Target, the putative HTH-type transcriptional regulator YxaF: MIETTLRLIQARGLHGVSLNDILSESGAPRGSLYFHFPGGKETLVLEAMQAGIDEASQALRESLAQGTTPAEGVRLFFRAASAEMTDSEYRFGCPVAPIILDAPEVSSELAAACRAALEDWTRMYHDVLLAAGLAPARAERLARMIVACLEGALIMARSQQASSIITEVGEEVSEQVAAALAKK

Starting minibinder: GFFFFYFQVAAEIFEIARDAEENGDLDEDFDRFEPEVIRAIEENDRRAVVRIIDDYLERRARR

Computed backbone of the complex, before any changes:
């Protein structure tokens, strides 16, 4: 029981924040400053976060352009994310989802940047699917599914230290995209 | 990795700011570090980003 709790603290170490630090920020006395930047240095962290979001957006754009079909583009991006997760030894990944989960309690500027990132990534998939001939409502649902699946797969891969889940999820997502395009 | 680089930079900068506040080290070295690293990020000069962070951390370790 106690060892399980310690492992959860270690698994959440992507931002250098322990479970005790997170609990302290949620209403307890002094804790982690992850979402409360010392001396008003929120802008500095936000600048780096925005650069990371732009970098991920560019990588997505390149994968979608490289794919001969939207399904292949999606597969390529999931494979690229899997390789990056392995190369970082599962320490780093997309921090966007974790930040949004904590947004009501911490920084509205970071949360807004992360929400905008998810919206932009959804739009990028949506546009490619529309251009391939999907009806708008189907393209929207698939785009949202792709984003949700990638974010979930990144969290699971970090937790399990197994990048294969990212490529496995990517294959399933790609197959659904291909099937939808075949029926259009 | 090429598209997790700046997410890693963000995590490192957060740790730097946290340590500086906890140790009372939001000082001239930090005030010089901040605009230099922001400029390097805006210019997408990854080597400069790494160098600026490493130089700052090395100076802090000698204190």
């Amino acid at each position: 029981m106690i060892e399980t709790t310690l492992r959860l603290i270690q698994a959440r170490g992507l931002h250098g924040v322990s479970l005790n630090d997170i609990l302290s920020e949620s209403g307890a006395p002094r804790g982690s400053l992850y979402f409360h930047f010392p001396g008003g240095k929120e802008t500095l962290v936000l600048e780096a976060m925005q650069a990371g979001i732009d970098e991920a957006s560019q990588a997505l754009r390149e994968s979608l352009a490289q794919g001969t079909t939207p399904a292949e583009g999606v597969r390529l991006f999931f494979r690229a994310a899997s390789a990056e997760m392995t190369d970082s030894e599962y320490r780093f990944g997309c921090p966007v989802a974790p930040i949004i989960l904590d947004a009501p309690e911490v920084s509205s500027e970071l949360a807004a940047a992360c929400r905008a990132a998810l919206e932009d990534w959804t739009r990028m998939y949506h546009d490619v699917l529309l251009a391939a001939g999907l009806a708008p409502a189907r393209a929207e649902r698939l785009a949202r599914m792709i984003v949700a699946c990638l974010e979930g797969a990144l969290i699971m891969a970090r937790s399990q230290q197994a990048s294969s889940i990212i490529t496995e999820v990517g294959e399933e997502v790609s197959e659904q995209v291909a099937a939808a395009l075949a029926k259009k | 990795g090429f598209f997790f680089f700046y997410f890693q930079v963000a995590a490192e900068i957060f740790e730097i700011a946290r340590d500086a506040e906890e140790n009372g080290d939001l000082d001239e070295d930090f005030d010089r570090f901040e605009p230099e690293v922001i400029r390097a990020i805006e210019e997408n000069d990854r080597r400069a980003v790494v160098r600026i962070i490493d130089d700052y951390l090395e100076r802090r370790a000698r204190r």

All structures and binding outcomes here are computed predictions, not laboratory measurements.

## Round 1: Phe7Leu

Taken alone, Phe7Leu is predicted to bind less tightly than the starting design, which remains the baseline. Phe7, in binder helix 1, lies against target Met49, Gly52, Ile53, Cys94 and Pro95, whereas the variant cannot be placed reliably. Leucine is also hydrophobic, but probably too small to fill this pocket.

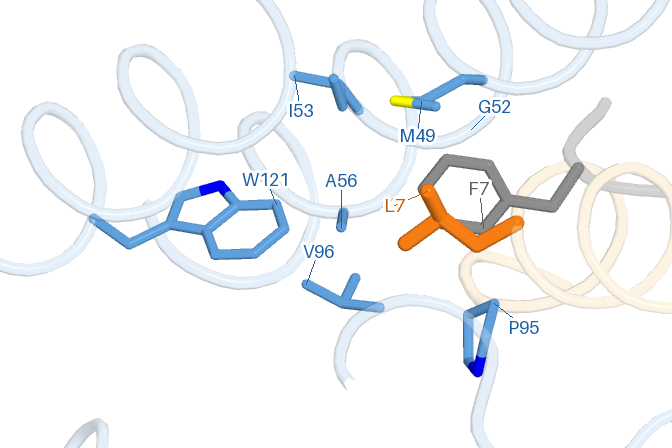
Phe7Leu near target Met49, Ile53 and Pro95, with the old side chain gray, the new one orange and target residues blue. In every panel, a dashed line is a polar contact in that particular model; the text goes by what most predictions agree on, which may be fewer bonds.

## Round 2: Asp31Glu

With Asp31Glu, predicted binding stays where it was. Neither acid makes a lasting target contact from this position in binder helix 2, so the added length seems to matter little. Binder Val9 gains a contact with target Ala48, but the baseline keeps Asp31.

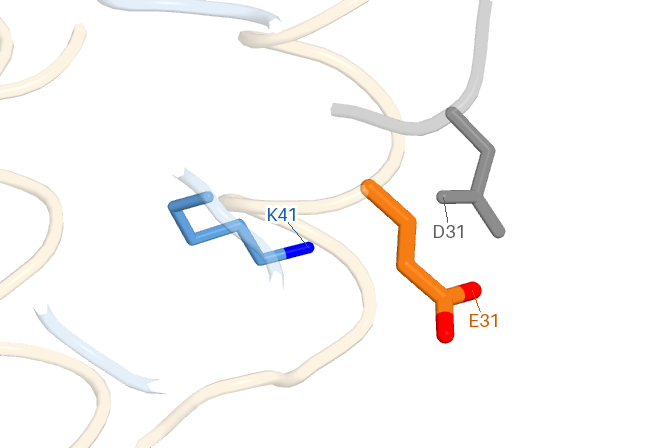
Asp31Glu, shown with target Lys41.

## Round 3: Glu34Met

Expected affinity for Glu34Met falls far below the baseline, and the change is dropped. Glu34, in binder helix 2, rests against target Lys41 and Leu44 and forms a salt bridge with the lysine. The variant has no dependable binding mode, plausibly because neutral methionine cannot preserve that charge pair.

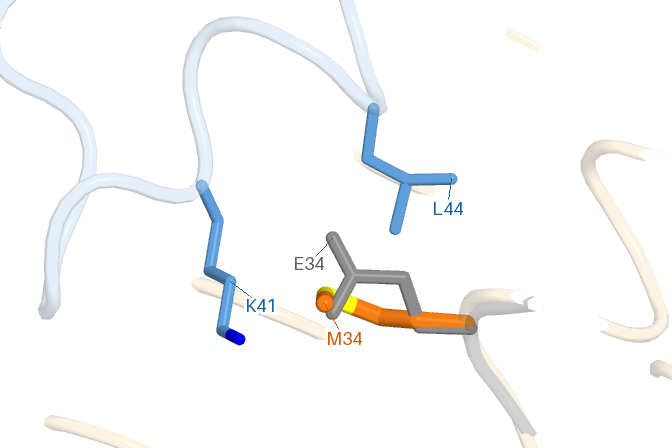
Glu34Met overlaid on the earlier pose, beside target Lys41 and Leu44.

## Round 4: Phe3Trp

On its own, Phe3Trp is predicted to bind about as tightly as the baseline. Phe3, in the binder's N-terminal loop, contacts target Glu55, Ala56, Ala59, Phe77, Ala80, Ala81 and Glu84. Tryptophan keeps all but Ala80, while binder Phe2 reaches target Ile2, and binder Phe5 reaches target Thr5 and Ile9. The site appears to accept either aromatic side chain, and Phe3 stays.

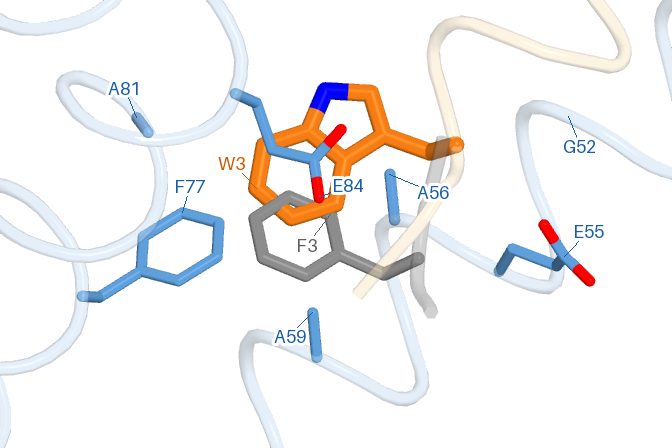
Phe3Trp among target Glu55, Ala56, Ala59, Phe77, Ala81 and Glu84.

## Round 5: Ala10Phe

With Ala10Phe, modelled binding gets much worse. Ala10, in binder helix 1, sits against target Ala48 and Met49, and the variant finds no reliable placement. The helices probably approach too closely here to admit a ring, so the baseline keeps alanine.

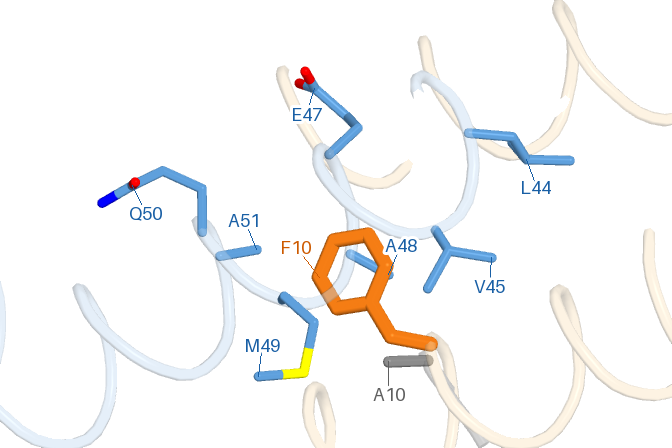
Ala10Phe overlaid on the earlier pose, near target Val45, Ala48 and Met49.

## Round 6: Phe14Tyr

Predicted affinity declines for Phe14Tyr, which is set aside. Phe14, in binder helix 1, meets target Leu33, Phe37 and Val45. Tyrosine keeps these and adds target Pro38 as the binder shifts. The contacts alone do not explain the decline, though a hydroxyl may be poorly accommodated in this nonpolar patch.

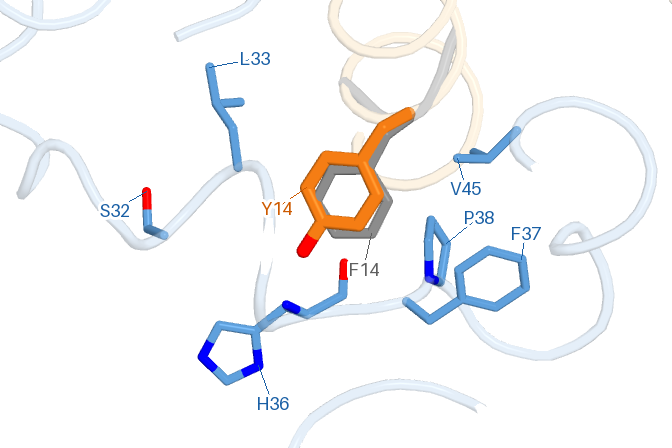
Phe14Tyr near target Leu33, Phe37, Pro38 and Val45, with the old binder overlaid on the new pose.

## Round 7: Asn44Arg

Taken alone, Asn44Arg is predicted to bind more tightly, and it becomes the baseline. Asn44, in the loop between binder helices 2 and 3, has no stable target partner. Arginine lies against target Ala51 and forms a salt bridge with target Asp54, so its reach and charge likely account for the gain. The pose shifts, with binder Val9 meeting target Ala48 and binder Ala17 leaving target Pro38.

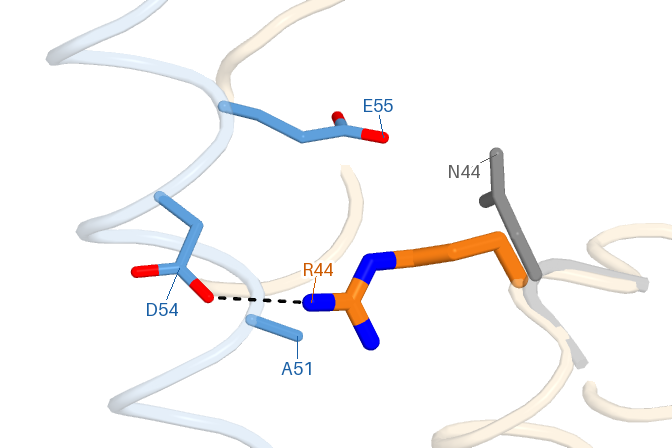
Asn44Arg near target Ala51, Asp54 and Glu55, with the old binder overlaid on the new pose.

## Round 8: Ile13Leu

With Ile13Leu, computed binding improves, and the change is carried forward. Both isomers contact target Leu44 from binder helix 1. The binder repositions, bringing its Phe5, Glu12 and Ile38 against target Leu6, Ile9 and Glu47, respectively. Leucine branches farther from the backbone and generally favors helices, which may let this helix seat better.

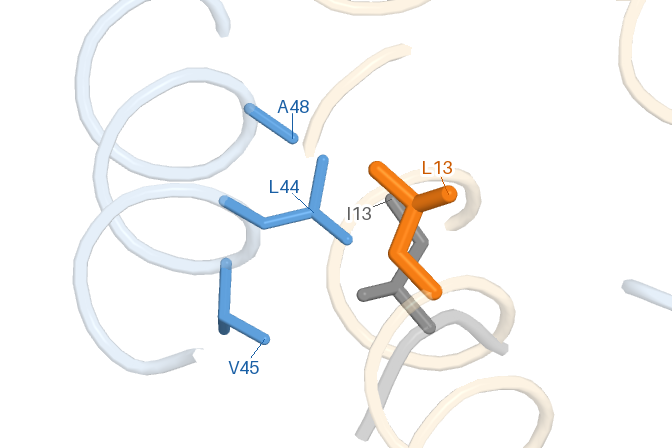
Ile13Leu beside target Leu44, Val45 and Ala48.

## Round 9: Val37Leu

Expected affinity for Val37Leu is below the baseline, so valine stays. Val37, in binder helix 2, only grazes target Leu44, while leucine makes fuller contact. The pose moves and binder Leu57 meets target Arg12, but binder Phe14 loses target Pro38 and Val45, and binder Arg18 also loses Pro38. The added bulk may lever helix 1 away from its site.

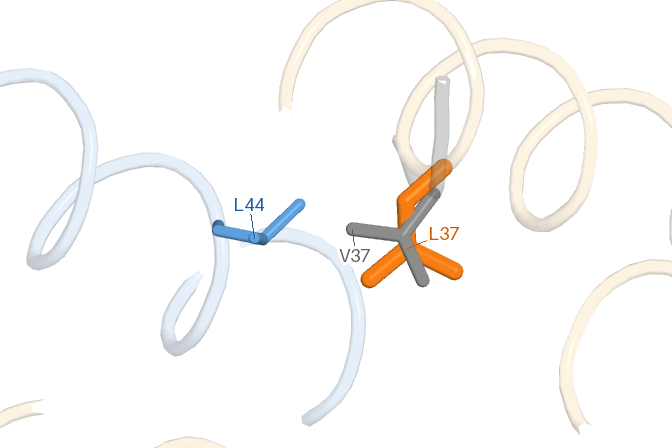
Val37Leu beside target Leu44, with the old binder overlaid on the new pose.

## Round 10: Glu42Arg

By itself, Glu42Arg is predicted to tighten binding, and it joins the baseline. Glu42, in binder helix 2, places a negative charge near target Glu47. Arginine instead rests against that glutamate and forms a salt bridge. Turning repulsion into attraction apparently outweighs the lost packing of binder Phe2 on target Glu84 and binder Glu12 on target Ile9.

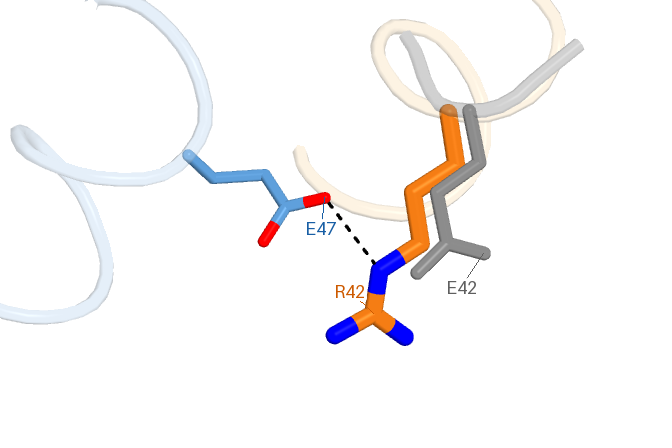
Glu42Arg beside target Glu47.

## Round 11: Glu21Gln

With Glu21Gln, modelled binding is essentially unchanged, and Glu21 stays. This residue of binder helix 1 touches target Pro38 and hydrogen-bonds to the backbone of target Gly39. Glutamine keeps only the proline contact, while binder Glu34 gains target Leu44. The hydrogen bond may contribute little, or its loss may be offset.

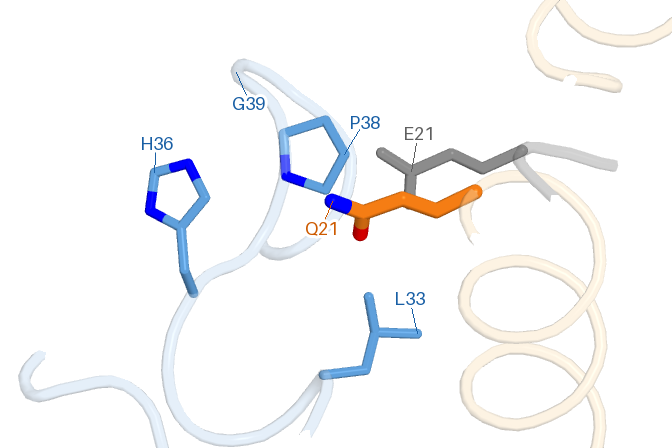
Glu21Gln near target Pro38 and Gly39.

## Round 12: Glu15Val

Predicted affinity for Glu15Val shows no real departure from the baseline, which stands. Glu15, in binder helix 1, leans on target Val17, whereas valine only brushes target Ile22. Binder Phe7 and Glu34 gain target Val96 and Leu44, respectively, and binder Arg44 pairs with target Glu55. These extra contacts bring no evident net benefit.

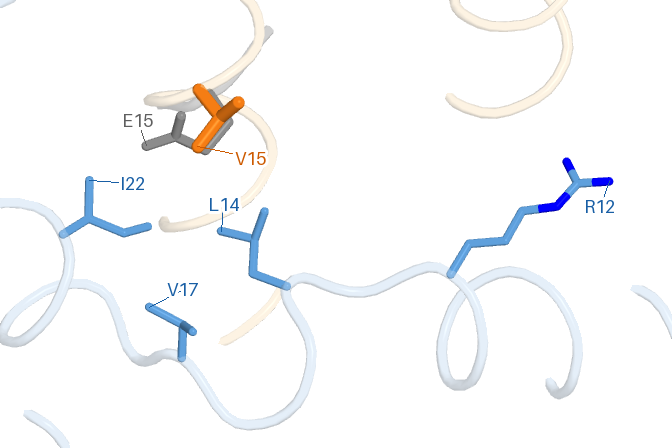
Glu15Val near target Arg12, Val17 and Ile22.

## Round 13: Glu34Trp

Taken alone, Glu34Trp is expected to bind less tightly than the baseline and is not kept. Tryptophan lies against target Leu44 but gives up the salt bridge to target Lys41. Binder Phe14 and Arg18 lose target Pro38, and binder Glu21 loses its bond to target Gly39, although binder Phe2 regains packing against target Glu84. As with methionine, the missing negative charge is a likely cause.

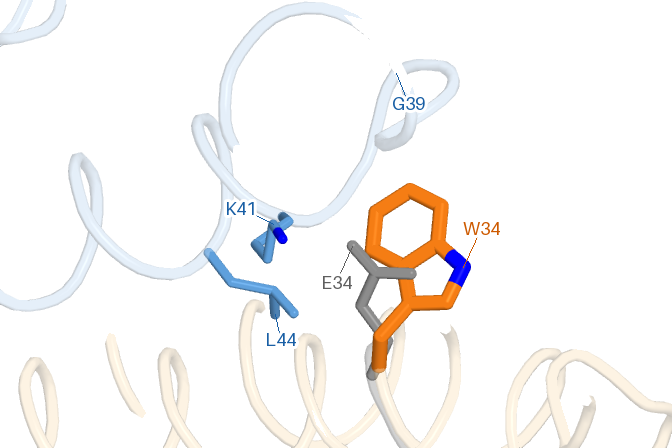
Glu34Trp near target Gly39, Lys41 and Leu44.

## Round 14: Phe5Gln

With Phe5Gln, predicted binding gets worse, so Phe5 is retained. The ring, early in binder helix 1, contacts target Thr5, while glutamine finds no consistent partner. The salt bridge from binder Arg46 to target Glu55 also disappears. Nonpolar packing here may help steady this end of the interface.

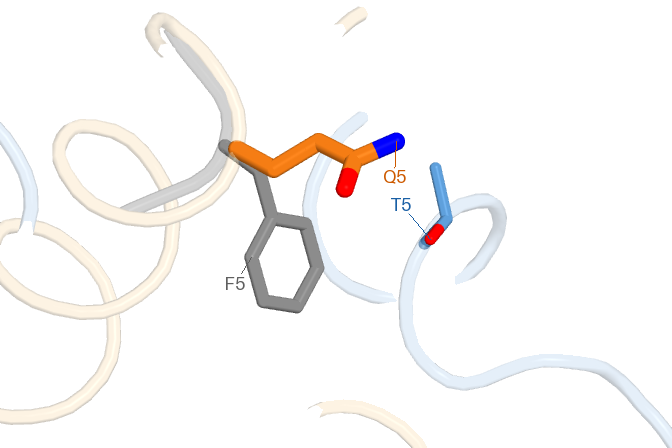
Phe5Gln beside target Thr5.

## Round 15: Ile41His

Computed affinity drops sharply for Ile41His, and the change is discarded. Ile41, in binder helix 2, fits against target Glu47 and Ala48, and the variant cannot be positioned with confidence. A flat, polar imidazole is probably a poor substitute for an aliphatic side chain between these helices.

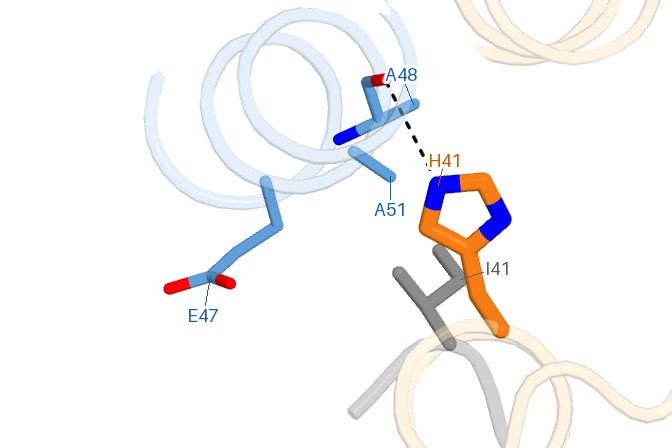
Ile41His near target Glu47, Ala48 and Ala51.

## Round 16: Gly1Tyr

On its own, Gly1Tyr is predicted to bind about as tightly as the baseline, which keeps glycine. Either residue at the binder's N-terminus makes only glancing contact with target Glu84, suggesting that the ring finds no pocket. Binder Phe4 gains a backbone hydrogen bond to that glutamate and binder Arg47 meets target Ile2, without apparent benefit.

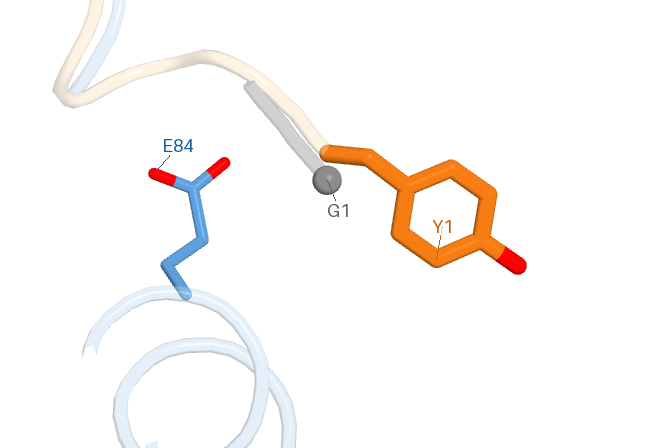
Gly1Tyr beside target Glu84.

## Final design and target preferences

The best design carries Ile13Leu+Glu42Arg+Asn44Arg. It is predicted to bind far better than the start, with a confidently modelled interface.

Final sequence: GFFFFYFQVAAELFEIARDAEENGDLDEDFDRFEPEVIRAIRERDRRAVVRIIDDYLERRARR

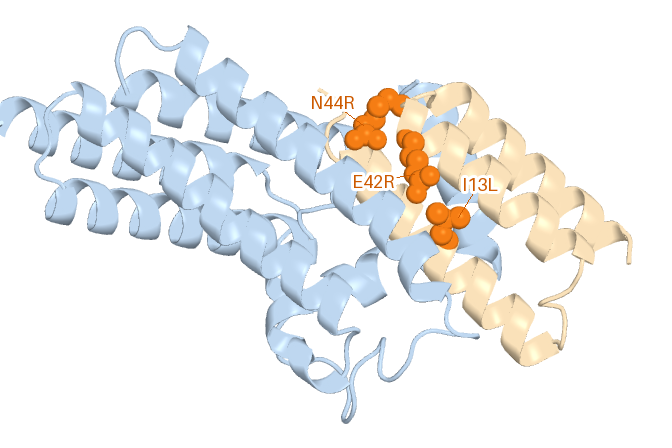
The final complex, with the target pale blue, the binder pale orange and the side chains of Ile13Leu+Glu42Arg+Asn44Arg as orange spheres.

The predictions favor a closely fitted nonpolar face, built from the binder's N-terminal loop and first two helices. On the binder, this means an aromatic residue at position 3, phenylalanine at 5, 7 and 14, a small residue at 10, leucine at 13, valine at 37 and isoleucine at 41. Around that face they favor complementary charges: binder Glu34 against target Lys41, and binder Arg42 and Arg44 against target Glu47 and Asp54, respectively. Binder positions 1, 15, 21 and 31 tolerate the substitutions tried.

The predictions disfavor extra bulk at binder positions 10 and 37, a smaller side chain at 7, added polarity at 5, 14 and 41, loss of the acid at 34, and a negative charge facing target Glu47.